Mutating a nanobody against a KTSC domain-containing protein

The target, a KTSC domain-containing protein from a Lentisphaerota bacterium: MHPVESSLIAKAGYDAETQTLAIQLVNSSDVYNYQGVPQDIYDGFLAAESKGSYYVSTIKAKYPALKSE

The starting nanobody, numbered sequentially along its chain: QVQLVESGGGLVQPGGSLRLSCAASGFTVYDANMYWVRQAPGKGPEWLSHMTRGDGTTKYTDSVKGRFTISRDNAKNTLYLQMNSLKPDDTAVYYCVADPYDYSDEQYWGQGTQVTVSS

Predicted complex (target, then binder):
């Protein structure tokens, strides 16, 4: 996982083989693994002017997440 | 206080059907992203189906497409999973999961309901 410049998201990581997008929010110890996330959605996230807004509208709203602990 | 209570599990023969229910309280199912997840013995959790808050757009994992249908009844504040053409590999504990917040990673899980598919 890599740091992300966002007021909402601290770190993100993507595994294309499993289509799993890992997100850790600012001030959270939890990592959420979003399931079935296509590469083009992740590419859009990386390119987004606001990664927090993209996450809420395009990732969190549309893909289920499983918590890692 | 958010609560999710699953019901409708049981023992069923291969090829059979079950409908799972998830009664929600403390929030409105219309206003939350809702999932079904299962966990078979000795395995990690596997998401099955997702329903988007508001417009109710649905998504399914490949292993259940065409066999399982997610739906909701906003008047009863209840989420459903219709499971058809059940296979022994569908044996698992089935959980209802709610994600009701935009800017928080908090999720709520029910206690689960056991589904056993066996001859």

All structures and binding effects described here are computed, not measured.

Round 1. Problem: How does the starting nanobody respond to T52V/D102I? Solution: Predicted affinity decreases, and the pair is dropped. In CDR2, T52 hydrogen-bonds to the backbone of target A61, while D102 in CDR3 rests against target V56. The variant cannot be placed reliably. Valine lacks threonine's hydroxyl, which may matter, but either mutation could be responsible.

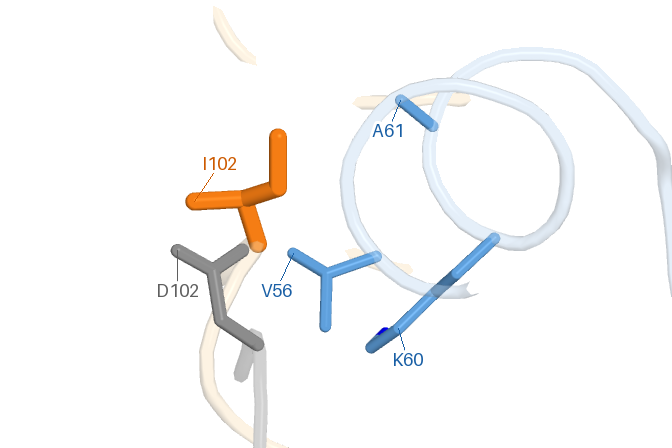
D102I beside target V56, K60 and A61, with the old side chain gray, the new one orange and target residues blue. Dashes in these pictures mark polar contacts in a single prediction; a bond that most other predictions lack is treated as absent in the text.

Round 2. Problem: What does Y101R do in CDR3? Solution: It is predicted to be very damaging. Y101 hydrogen-bonds to target K60 through its backbone, which arginine could also do, yet the variant has no dependable binding mode. The contacts do not explain this loss.

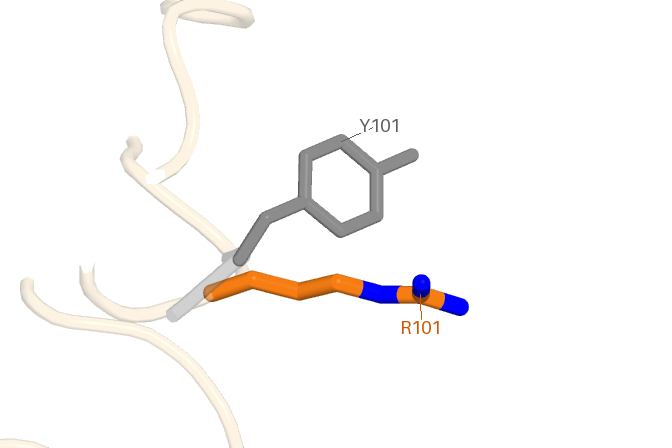
Y101R laid onto the earlier design's pose, with no target residue close enough to draw.

Round 3. Problem: How does D99Q/E106W, also in CDR3, fare? Solution: Predicted affinity decreases sharply. D99 lies against target K60 and forms a salt bridge with it, whereas E106 only grazes target Y32. The variant's placement is uncertain. Neutral glutamine cannot keep the charge pairing, a plausible cause, though the bulky tryptophan may contribute.

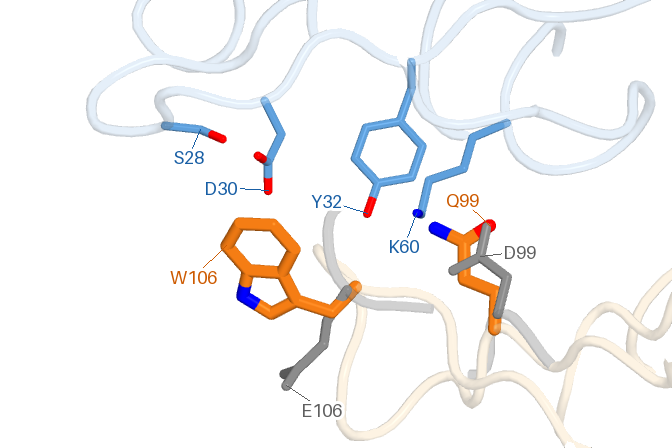
D99Q/E106W laid onto the earlier design's pose, near target S28, D30, Y32 and K60.

Round 4. Problem: What follows from Q107Y in CDR3? Solution: The mutation is predicted to be highly damaging. Q107 leans on target Y32 and hydrogen-bonds to the backbone of target A65. No reliable complex emerges with tyrosine, whose rigid ring probably cannot reproduce the fit of a flexible amide.

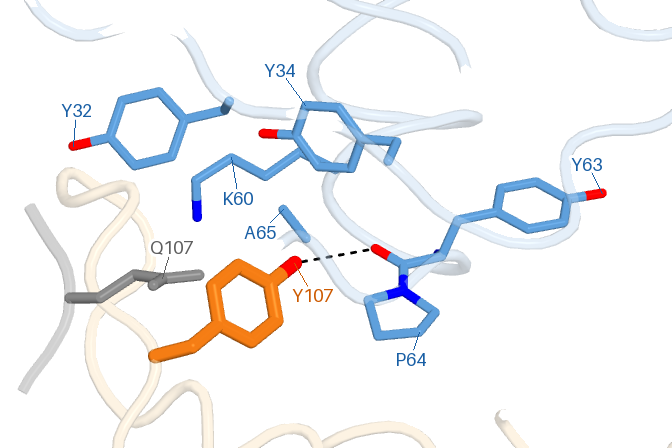
Q107Y with target Y32, Y34, K60, Y63, P64 and A65.

Round 5. Problem: What is the effect of Y101Q/Y103L in CDR3? Solution: A large decrease in affinity is predicted. Besides the backbone bond from Y101 to target K60, the starting design has Y103 covering target L8 and V56. Without both rings, no convincing arrangement is found. Leucine may cover that hydrophobic patch less well, but the two effects cannot be separated.

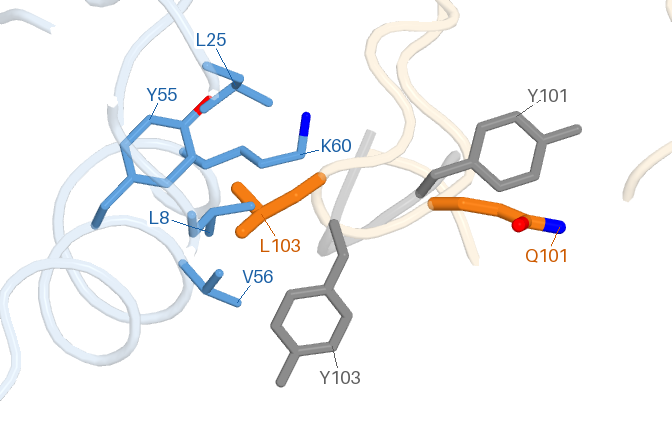
Y101Q/Y103L laid onto the earlier design's pose, near target L8, L25, Y55, V56 and K60.

Round 6. Problem: How does Y35F/D102T compare with the starting design? Solution: Predicted affinity increases greatly, and this becomes the running best. In CDR1, F35 keeps tyrosine's contact with target P64 but gives up its hydrogen bond to the backbone of target A65, so that bond appears dispensable. T102 touches target V56, as aspartate did. Less polar side chains may suit these nonpolar partners by costing less to strip of water, though neither mutation can be credited alone.

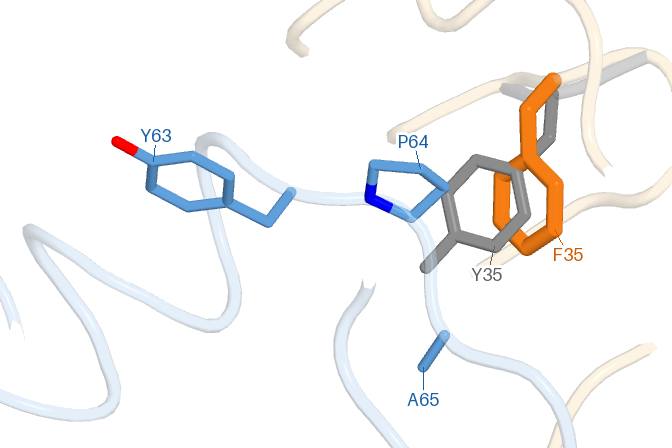
Y35F with target Y63, P64 and A65.

Round 7. Problem: What happens when Y103V is added to the running best? Solution: Predicted affinity decreases steeply. In the running best, Y103 sits against target V56; with valine, the nanobody has no trustworthy position. A short, branched side chain probably cannot replace the ring's broad surface, which would also fit the leucine result in round 5.

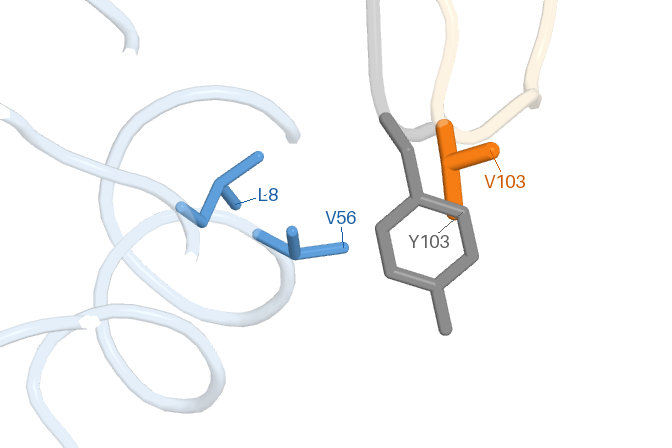
Y103V with target L8 and V56.

Round 8. Problem: What does T52S do in CDR2? Solution: It is predicted to be advantageous and joins Y35F/D102T in the running best. Serine retains threonine's hydrogen bond to the backbone of target A61. Shedding a methyl group may let the hydroxyl settle more easily, although the unchanged contact offers no direct explanation.

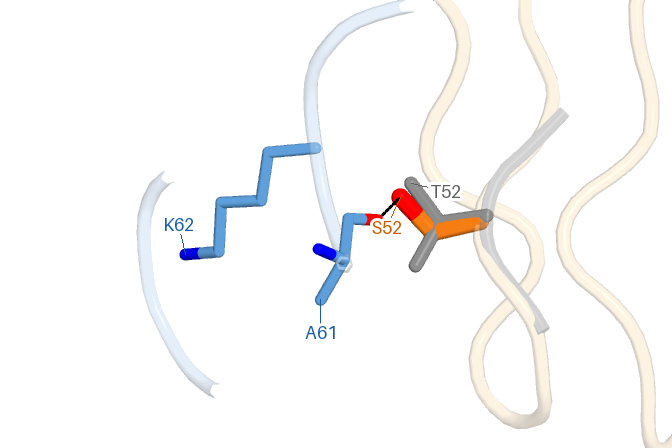
T52S with target A61 and K62.

Round 9. Problem: How does H50L/Y101D affect the running best? Solution: The pair is predicted to be severely damaging. In CDR2, L50 meets target K62, Y63 and P64 just as histidine did, and D101 keeps the backbone bond to target K60. However, the nanobody's framework residues P45 and W109 both lose contact with target L66. This suggests a shift that loosens hydrophobic packing elsewhere, caused by either mutation or both.

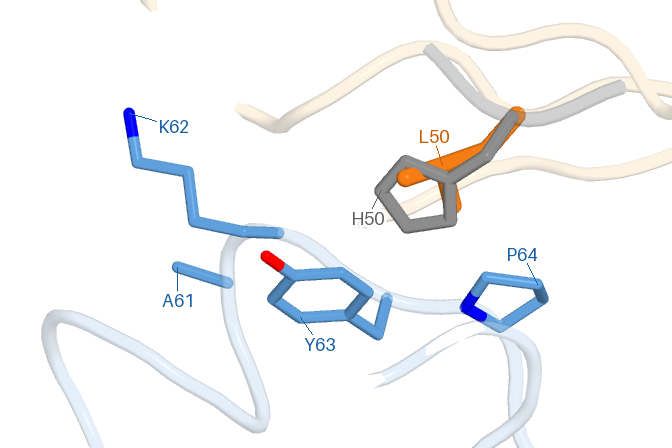
H50L with target A61, K62, Y63 and P64.

Round 10. Problem: What comes of F35W/Y103V? Solution: Predicted affinity decreases by a wide margin. F35 and Y103 rest on target P64 and V56, respectively, and their replacements yield no reliable complex. Y103V was already very unfavorable alone in round 7, so little can be concluded about tryptophan at nanobody position 35.

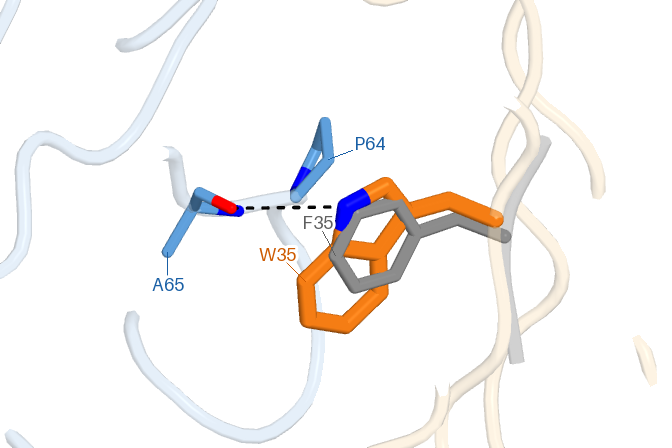
F35W with target P64 and A65.

Round 11. Problem: How does S52V/Y101W fare? Solution: The prediction is a large decrease in affinity. V52 loses serine's hydrogen bond and merely brushes target A61 and K62, while W101 keeps the backbone bond to target K60. Nanobody W47 gains contact with target L66, but nanobody N33, P45 and K59 lose their packing against target A61, L66 and Y63, respectively. As in round 1, the missing hydroxyl is a suspect, but a second mutation clouds the comparison.

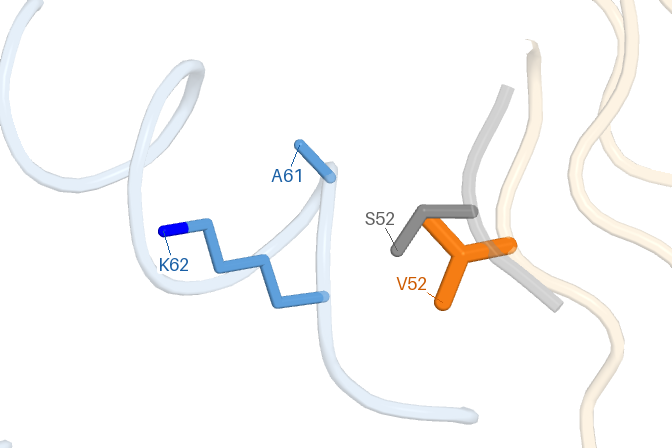
S52V with target A61 and K62.

Round 12. Problem: What is the effect of K59G/S104F? Solution: Together they are predicted to be very damaging. K59 in CDR2 lies against target Y63, and the backbone of S104 in CDR3 hydrogen-bonds to target K60. The variant cannot be positioned with confidence. Glycine removes a packing side chain and phenylalanine may crowd the loop; either could account for the result.

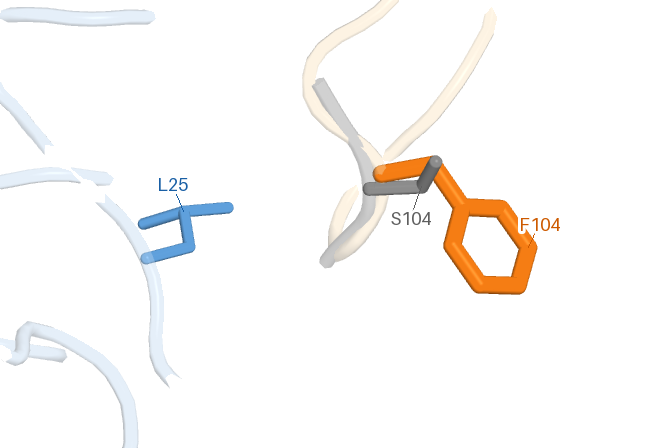
S104F with target L25.

Round 13. Problem: What happens with N33Y/Y101W? Solution: Predicted affinity decreases substantially. N33 in CDR1 hydrogen-bonds to the backbone of target K60 and touches target A61, while Y101 also bonds to that lysine. Both mutations add bulk, and no dependable binding mode remains. This round alone cannot apportion the loss.

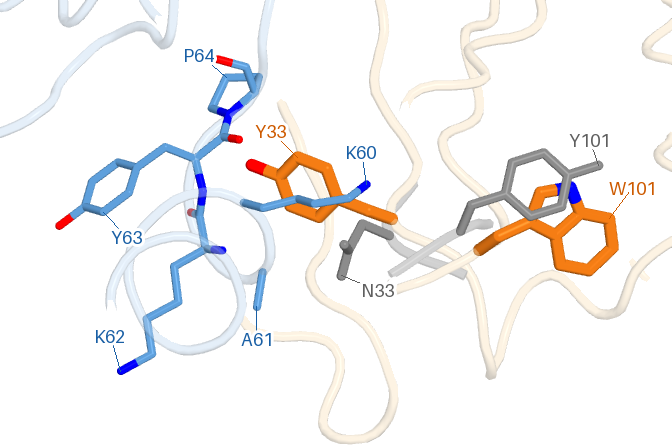
N33Y/Y101W with target K60, A61, K62, Y63 and P64.

Round 14. Problem: What does N33Y do by itself? Solution: It is predicted to be highly damaging, again leaving the placement uncertain, so it could suffice to explain round 13. Asparagine's compact amide fits against the backbone at target K60 and A61, where tyrosine is probably too large to make the same bond.

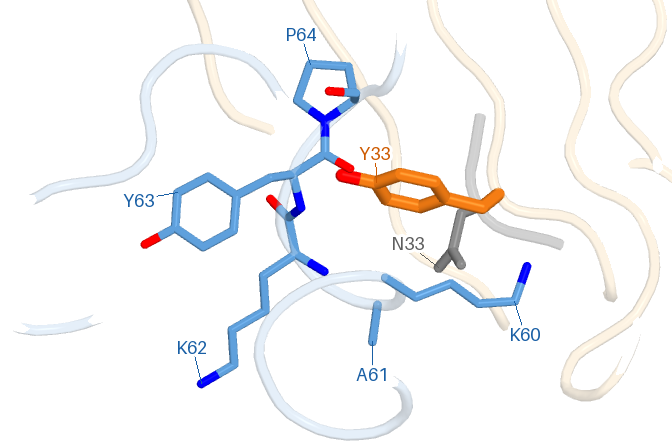
N33Y with target K60, A61, K62, Y63 and P64.

Round 15. Problem: How does D105Y in CDR3 change the prediction? Solution: Predicted affinity decreases strongly. D105 packs against target L25 and Y32 and hydrogen-bonds to target S28, despite the like charge of target D30 nearby. Tyrosine removes that repulsion, keeps the backbone bond to target Y32 and lies against target L8, L25, Y55 and K60, but loses the S28 bond. Elsewhere, nanobody N33 gains a bond to the backbone of target A61 as S52 loses its own. Nanobody T102 and Q107 lose their packing against target V56 and Y32, and nanobody R53 approaches the like-charged target K60. The ring seems to win its new contacts by unsettling the surrounding interface.

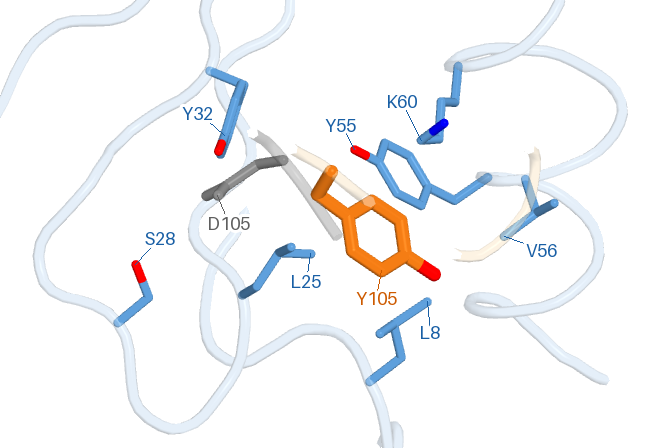
D105Y with target L8, L25, S28, Y32, Y55, V56 and K60.

Round 16. Problem: What follows from K59T/D105H? Solution: A steep decrease in affinity is predicted, and the pair is dropped. The mutations shorten the side chain against target Y63 and replace the aspartate bonded to target S28, leaving no credible complex. A ring at nanobody position 105 may again fit poorly, but K59T could share the responsibility.

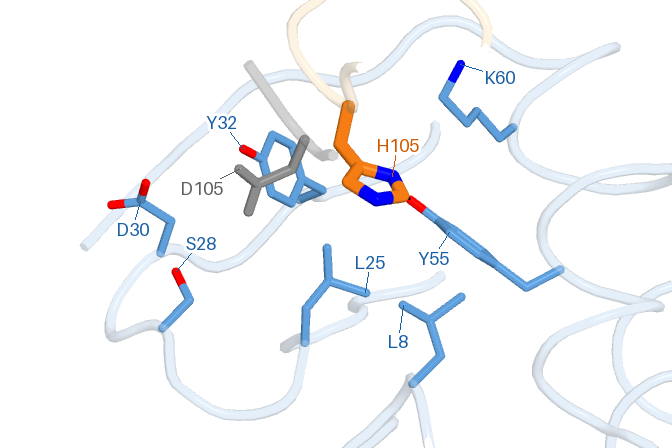
D105H with target L8, L25, S28, D30, Y32, Y55 and K60.

The overall best design, from round 8, carries Y35F/T52S/D102T. It has a confidently modelled interface and much higher predicted affinity than the start.

Its sequence: QVQLVESGGGLVQPGGSLRLSCAASGFTVYDANMFWVRQAPGKGPEWLSHMSRGDGTTKYTDSVKGRFTISRDNAKNTLYLQMNSLKPDDTAVYYCVADPYTYSDEQYWGQGTQVTVSS

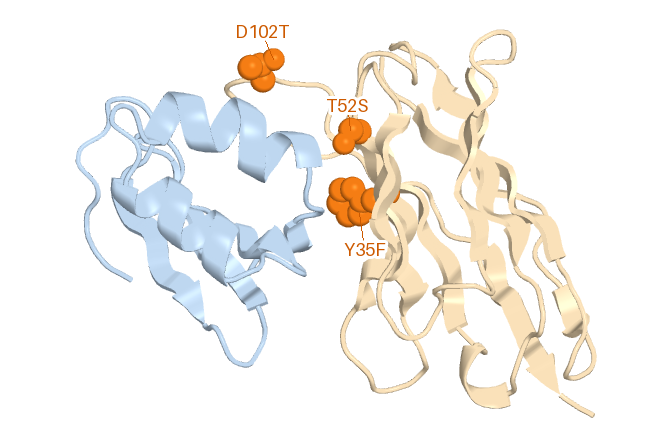
The final complex, with the target pale blue, the nanobody pale orange and side chains that differ from the start as orange spheres.

For this target, the predictions favor compact polar groups at its exposed backbone: an amide at nanobody position 33 for target K60, a small hydroxyl at 52 for target A61, and glutamine at 107 for target A65. Target K60 is a hub, also forming a salt bridge with nanobody D99 and bonds to the backbone of Y101 and S104. Aspartate at nanobody position 105 suits target S28 despite the neighboring negative charge.

The favored packing places nanobody F35, W47 and H50 around target P64, K59 against target Y63, and T102 and aromatic Y103 against target V56. Framework V37, P45 and W109 cover target L66.

The predictions argue against tyrosine at nanobody positions 33, 105 and 107, valine at 103 and arginine at 101. Every variant replacing Y101 fares poorly, though most carry a second mutation, as do both with valine at 52. Overall, they favor modest trimming of side chains at positions 35, 52 and 102, and preserving the rest of the contact network.